Redesigning a helical minibinder for a dinitrogenase cofactor biosynthesis domain

Our target is a dinitrogenase iron-molybdenum cofactor biosynthesis domain-containing protein from Amphritea: MKIAVASRDGVTVAEHVGKCKNWIVFQVDTTGASPLAEPHLKMLELITLPKALVFHHYKNDAPHPLASCVALIGASAGEGFVSKTALLGIEAVMTDESDPAQAVRDYLNHQALPIESHLLGDLNTNDGGFFSSEH

We start from this 73-residue minibinder: NQQLRQLLIKIYNNLKKSYKRIMKKLKKLLKKAKKKGKSKKAKKMIKKIKKKIKFVRRVYKLWLRHIKKKINQ

The predicted pose of the binder on its target:
């Protein structure tokens, strides 16, 4: 099972993942894992996407290098990224963790940020005070 | 293998819970927007929330379908 993390510098989790070229691919290894132990993570590679395959530019009209991933993790994303990854069957996952390996472990332990906060944030921040008016 | 399948089942179940939570919040926001009246601003907010509901349903349907397919392999 593969999970990738957006990382412009190859060290920290990136925001605005739809514009990100660089992705760290992790293999989740369940071999020899006990029920009480976390799965082992193996860093497989750092992928640099061709410009046409950066998700901002991607049109879901060709195979994608990350298509074998179960999830893609980053600090922030737009609805366009979420839509394009969903069409590939890949979950979009948000985190406030800066370490890529820890962000994968957080996701596997169901401790990543709920995607609903990112999906609802538009309604709260762009409402011009619509919901906050009590008068 | 069995350990991988159990991990995918946990992911699937958490996606289902996440869907229920976000839809509950969106339906509450829709009710609140409808109570603000029939102004141009309220109508725009209602349309925006309805579009978000449609988007969320499509995204979670695709995610749940794909994970279930992997579980059954």
């Amino acid at each position: 099972m593969k999970i990738a993390v957006a990382s412009r510098d190859g060290v920290t989790v990136a925001e605005h993942v739809g514009k990100c070229k660089n992705w760290i691919v992790f293999q989740v290894d369940t071999t020899g894992a006990s029920p009480l132990a976390e799965p082992h993570l193996k860093m497989l590679e750092l992928i640099t996407l061709p410009k046409a395959l950066v998700f901002h530019h991607y049109k879901n009209d060709a195979p994608h290098p990350l298509a074998s991933c179960v999830a893609l993790i980053g600090a922030s994303a737009g609805e366009g990224f979420v839509s394009k990854t969903a069409l590939l069957g890949i979950e979009a996952v948000m985190t406030d963790e800066s370490d890529p390996a820890q962000a994968v472990r957080d996701y596997l332990n169901h401790q990543a940020l709920p995607i609903e906060s990112h999906l609802l944030g538009d309604l709260n921040t762009n409402d011009g005070g619509f919901f906050s008016s009590e008068h | 293998n069995q350990q991988l399948r159990q991990l995918l089942i946990k992911i699937y179940n958490n996606l289902k819970k996440s869907y229920k939570r976000i839809m509950k919040k969106l339906k509450k926001l829709l009710k609140k927007a409808k109570k603000k009246g029939k102004s141009k601003k309220a109508k725009k907010m209602i349309k925006k929330i309805k579009k978000k509901i449609k988007f969320v349903r499509r995204v979670y349907k695709l995610w749940l379908r794909h994970i279930k397919k992997k579980i059954n392999q």

The binder lays two helices across an extended site. Helix 1 runs from target M1 and T30, past E91, Y107 and H110, to E116, L120, F130 and F131. Helix 2 returns past target L123 and E79 to V82, A86 and the loops around G89 and V70. All structures and binding outcomes here are computational predictions, with nothing measured in the lab. Mutations always refer to the binder, and each mutant is compared with the baseline, the best design up to that point.

1. N1S + K70W leaves predicted affinity about the same. S1, at the binder's tip, gains a hydrogen bond to target T30, while W70 rests against target V70 as the lysine did. The larger ring finds no new partner, and we keep the starting design.

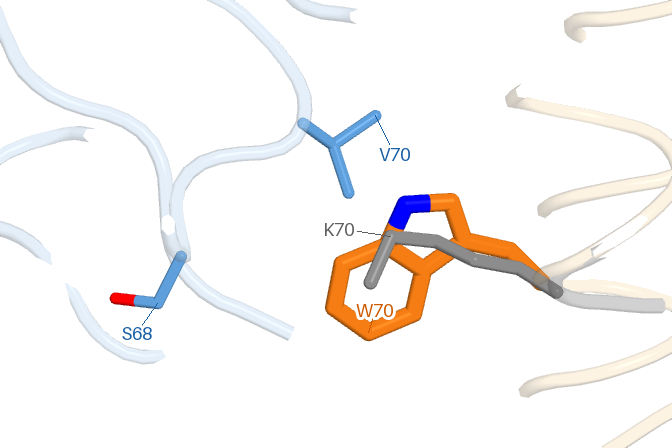
K70W near target S68 and V70, with the old side chain in gray, the new one in orange and target residues in blue. Throughout, dashed lines are the polar contacts of just the one model drawn; the text goes by what most predictions agree on, which may be fewer bonds.

2. With K25N + K36R, predicted affinity holds steady. N25 still lies against target L120. R36 keeps the lysine's contacts with target F130 and adds a hydrogen bond to S133, but binder N14 loses its bond to target H110, so gains and losses may cancel.

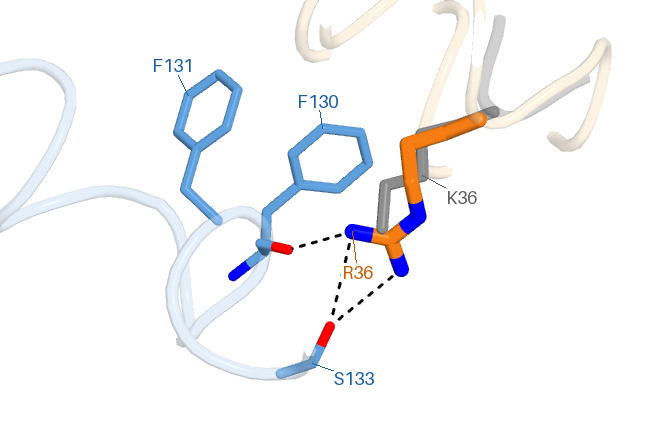
K36R with target F130, F131 and S133.

3. L8E + N14H + I49V makes no real difference to predicted affinity. Position 8 only grazes target M1 either way, H14 touches target H110 without the asparagine's hydrogen bond, and the smaller V49 still reaches target L123. The baseline stands.

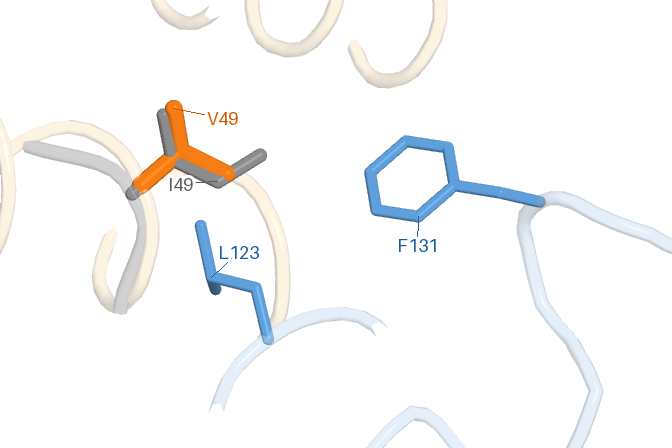
I49V beside target L123 and F131.

4. N14R + I22A + K70R increases predicted affinity. In helix 1, R14 keeps the bond to target H110 and adds a salt bridge to E91 and a hydrogen bond to Y107. In helix 2, R70 adds a hydrogen bond to the backbone of target C69. A22, meanwhile, gives up most of the isoleucine's packing on target E116, L119 and L120. Arginine's long reach and multiple hydrogen-bond donors plausibly explain the gain, though no mutation is tested alone. All three enter the baseline.

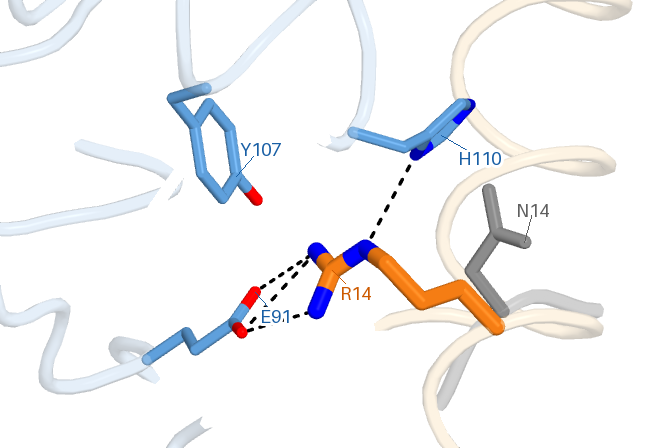
N14R with target E91, Y107 and H110.

5. For L15Y + H66V, predicted affinity decreases sharply. V66 adds target L88 to the histidine's contact with G89. Y15 sits against target E91, as the leucine did, but the salt bridge from binder R14 to E91 disappears, and binder W63 leaves target V82. The bulky tyrosine may crowd its neighbor's partner. We keep the baseline from mutant 4.

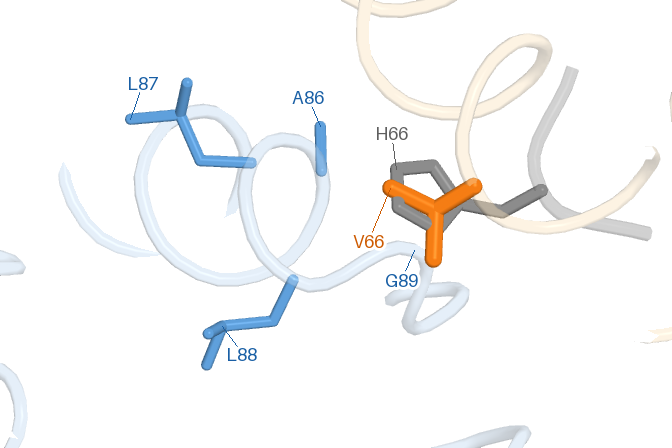
H66V near target A86, L87, L88 and G89.

6. L62D + H66V brings an increase in predicted affinity. V66 now nestles against target L87, L88 and G89, a nonpolar patch that suits valine, and binder L7 and I11 gain contact with target V70. D62 touches target A86 and L87 just as the leucine did, so its contacts reveal no advantage. Both mutations join the baseline. Since H66V appears here too, L15Y becomes the likelier cause of the previous drop.

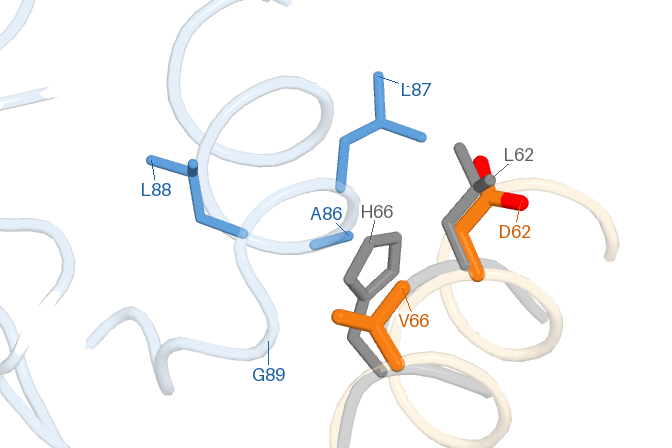
H66V + L62D by target A86, L87, L88 and G89, with the old binder laid onto the new pose.

7. Predicted affinity decreases steeply with L8I + K41E + V59A. Each position loses packing: I8 leaves target V70, E41 scarcely reaches target F130, and A59 trades contact with target S83 for a faint touch on V82 and A86. Binder W63 also comes away from V82. The loss may be cumulative, and we carry none of these forward.

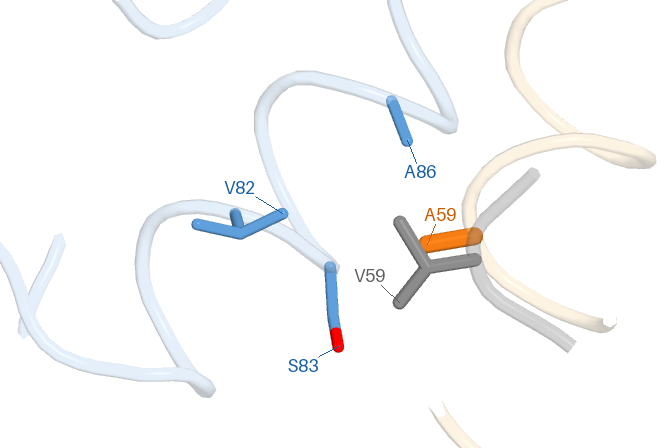
V59A facing target V82, S83 and A86.

8. L7I + V66H has little effect on predicted affinity. I7 covers target M1 and V70 as leucine does, while the restored histidine touches only target L87. Undoing H66V at so little cost suggests that valine alone does not explain the gain in mutant 6. The baseline keeps L7 and V66.

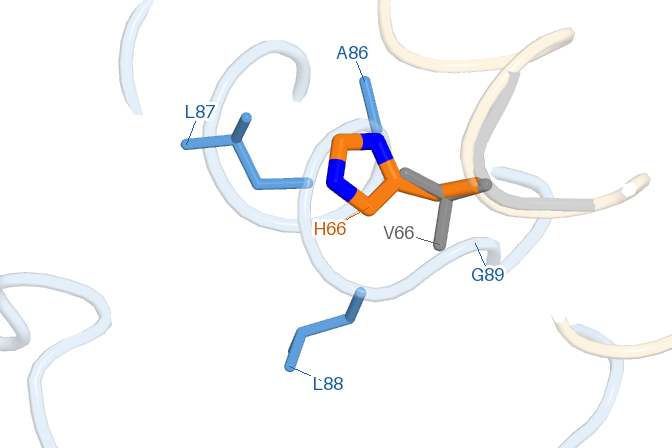
V66H alongside target A86, L87, L88 and G89.

9. S18V + L26Y causes a large decrease in predicted affinity. Valine has no hydroxyl, so position 18 loses its hydrogen bond to target E116. Y26 gains packing and bonds to the target backbone from L119 to G121, but binder K52 loses its own bond to L119. The new contacts may come at the expense of better ones, and we drop both mutations.

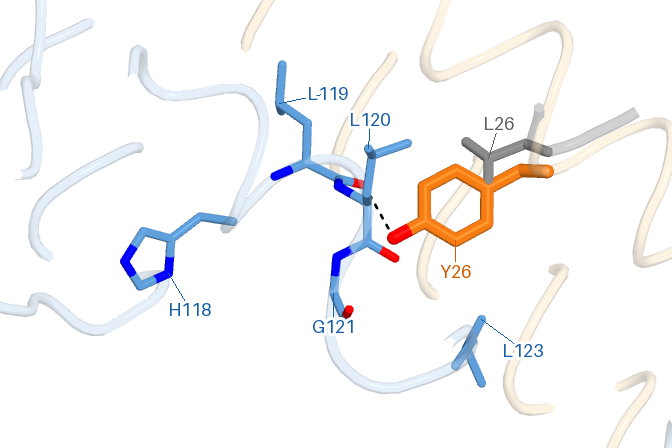
L26Y among target H118, L119, L120, G121 and L123.

10. With K48L + R70M, predicted affinity decreases greatly, and the model cannot place the binder with confidence. In the baseline, K48 lies on target L123 and bonds to the backbone of N126, while R70 bonds to the backbone of target S68, C69 and G89. Leucine and methionine side chains cannot donate such bonds. That is a plausible explanation, but we have no reliable pose to check it, and the baseline stays.

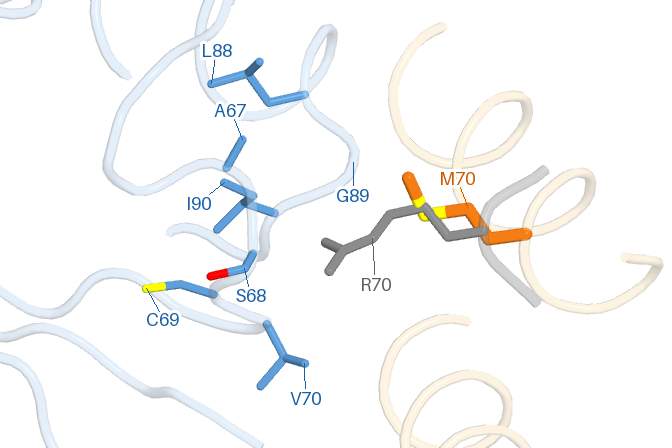
R70M, with the mutant laid onto the earlier pose, near target A67, S68, C69, V70, L88, G89 and I90.

11. L15N + K25R also decreases predicted affinity substantially. R25 keeps the contact with target L120, and N15 gains a hydrogen bond to target E91, yet binder Y60, D62 and W63 lose packing on target L119, A86 and V82, respectively. L15 hardly touches the target in the baseline, so its role may be to support the binder's helices. Neither mutation is kept.

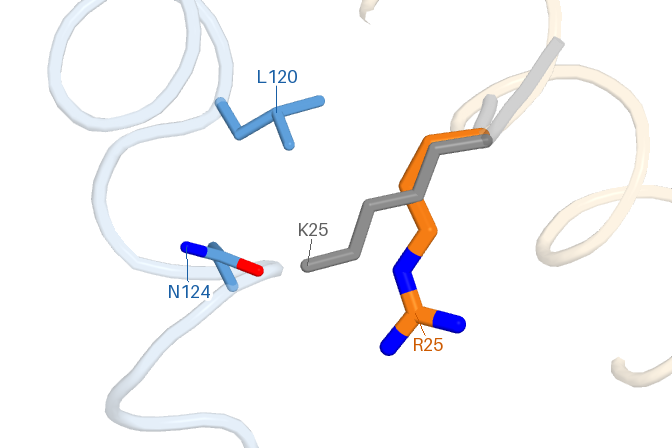
K25R next to target L120 and N124.

12. After Q3N + R21M, predicted affinity is essentially unchanged. Glutamine's bonds to target D29, T30 and T31 shrink to a link with T30, and M21 touches target E116 without arginine's salt bridge. These polar contacts appear dispensable, though the baseline retains them.

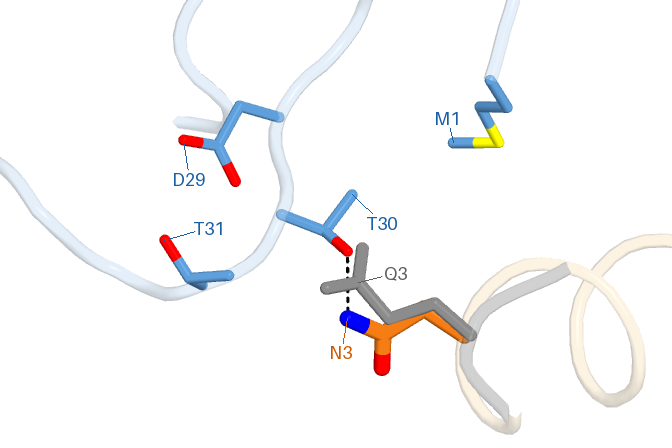
Q3N with target M1, D29, T30 and T31.

13. L7I + A22L + Y60F decreases predicted affinity. I7 keeps its contacts and was tolerated in mutant 8, which points toward the other two. L22 restores packing on target E116, L119 and L120, whereas F60, lacking tyrosine's hydroxyl, largely slips off L119. Either crowding at 22 or lost contact at 60 could be responsible, and we set the mutant aside.

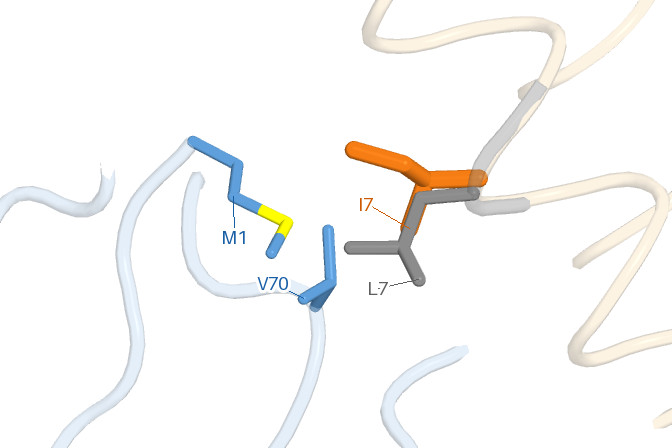
L7I against target M1 and V70.

14. Q3F + V59T yields a similar predicted affinity to the baseline, which we keep. F3 exchanges hydrogen bonds for packing on target M1, V28 and T30. T59 shifts from target S83 to V82; threonine shares valine's branched shape, which may preserve the contact that alanine lacked in mutant 7.

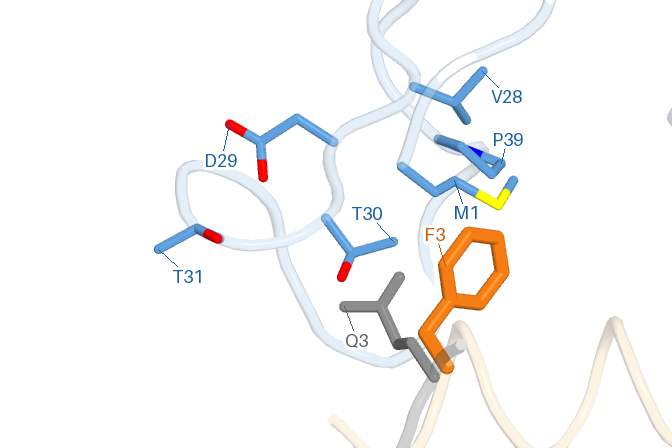
Q3F near target M1, V28, D29, T30, T31 and P39.

15. Predicted affinity scarcely moves with R58L + V66I. Position 58 has no lasting target contact in either form, and I66 covers target L87 and G89 but not L88. The larger side chain offers no evident benefit, so the baseline stays.

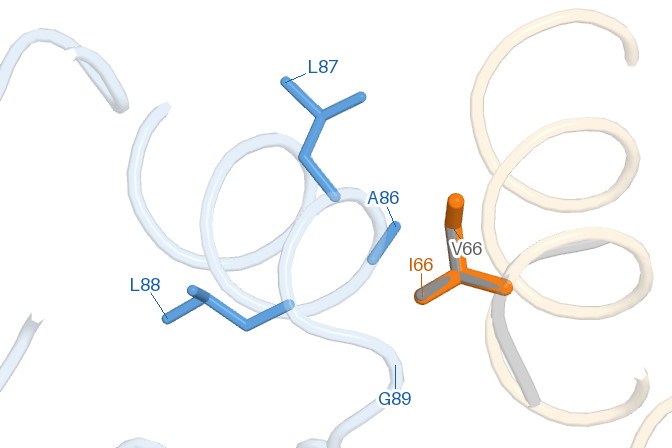
V66I by target A86, L87, L88 and G89.

16. For L15N + A33R, we see a decrease in predicted affinity. N15 only brushes target E91. Where alanine fitted against target F130 and F131, R33 merely grazes D127. The pose shifts, and binder L7 and L8 leave target V70. A long, charged side chain may suit those aromatic rings poorly, but L15N also featured in an earlier loss. We keep neither.

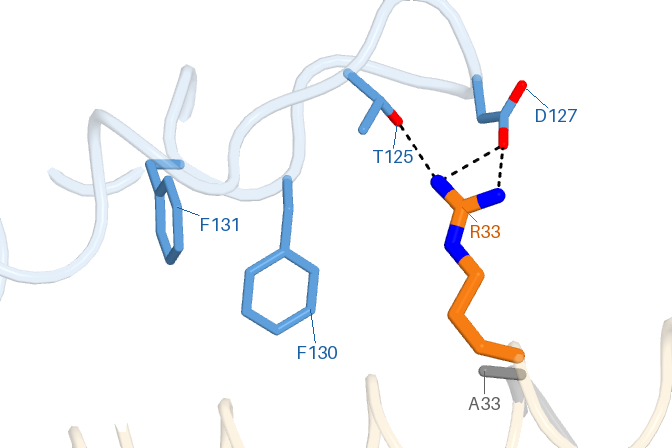
A33R near target T125, D127, F130 and F131.

17. L7F + K32V + A42M leaves predicted affinity level. F7 extends its packing beyond target M1 and V70 to Y107 and L108, while V32 and M42 lose touch with target F131 and F130. A gain at one end may offset losses at the other, and the baseline stands.

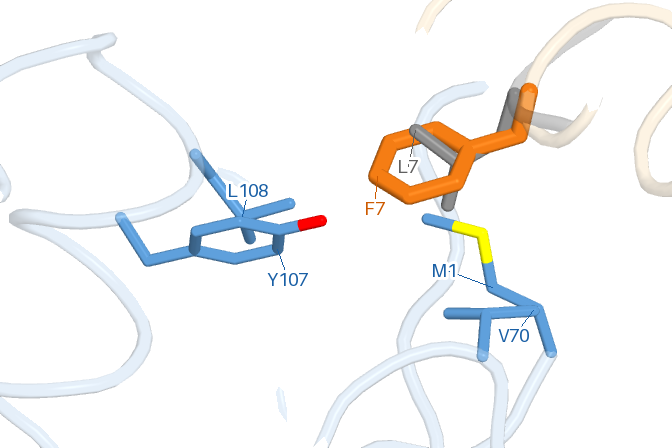
L7F with target M1, V70, Y107 and L108.

18. L8M + R58V produces no appreciable change in predicted affinity. M8 only skims target V70 and G89, and position 58 again makes no stable contact. Close packing by L8 therefore seems optional.

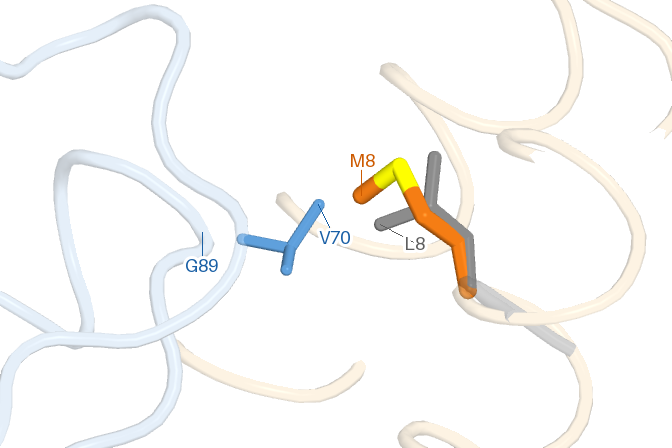
L8M near target V70 and G89.

The best design overall is mutant 6, carrying N14R + I22A + L62D + H66V + K70R, with higher predicted affinity than the start and a confidently modelled interface: NQQLRQLLIKIYNRLKKSYKRAMKKLKKLLKKAKKKGKSKKAKKMIKKIKKKIKFVRRVYKDWLRVIKKRINQ

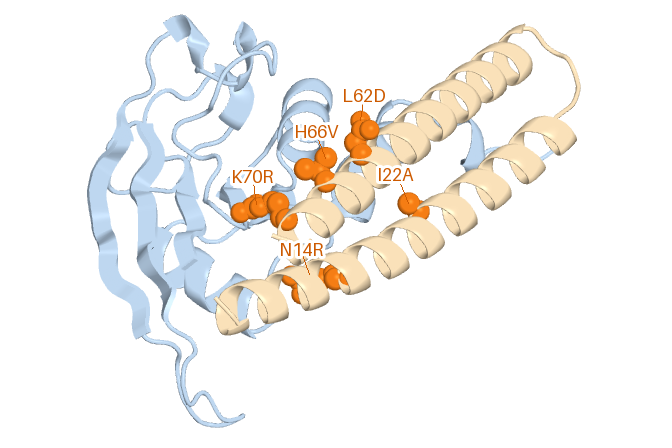
The final complex, with the target in pale blue, the binder in pale orange and side chains that differ from the start as orange spheres.

So what does this target want? The predictions favor long hydrogen-bond donors at its polar patches: binder R14 at target E91 and Y107, R70 at the backbone of S68, C69 and G89, and K48 at the N126 backbone. Binder S18 bonds to target E116, and K52 pairs with target E79 and D122, although K52 is never varied.

Around these, the modelled interface rests on packing: a hydrophobic residue at binder position 7 for target M1 and V70, L26 for L120, A33 and M45 for F130 and F131, and valine or threonine at 59 with W63 for the helix around V82. The favored design also has alanine at 22, tyrosine at 60 and aspartate at 62, while positions 3, 58 and 66 accept varied side chains.

The predictions argue against replacing L15, adding bulk at 22, 26 or 33, trimming 59 to alanine, or removing the donors at 18, 48 and 70. Each warning comes from mutations made in combination, so the individual causes remain inferences.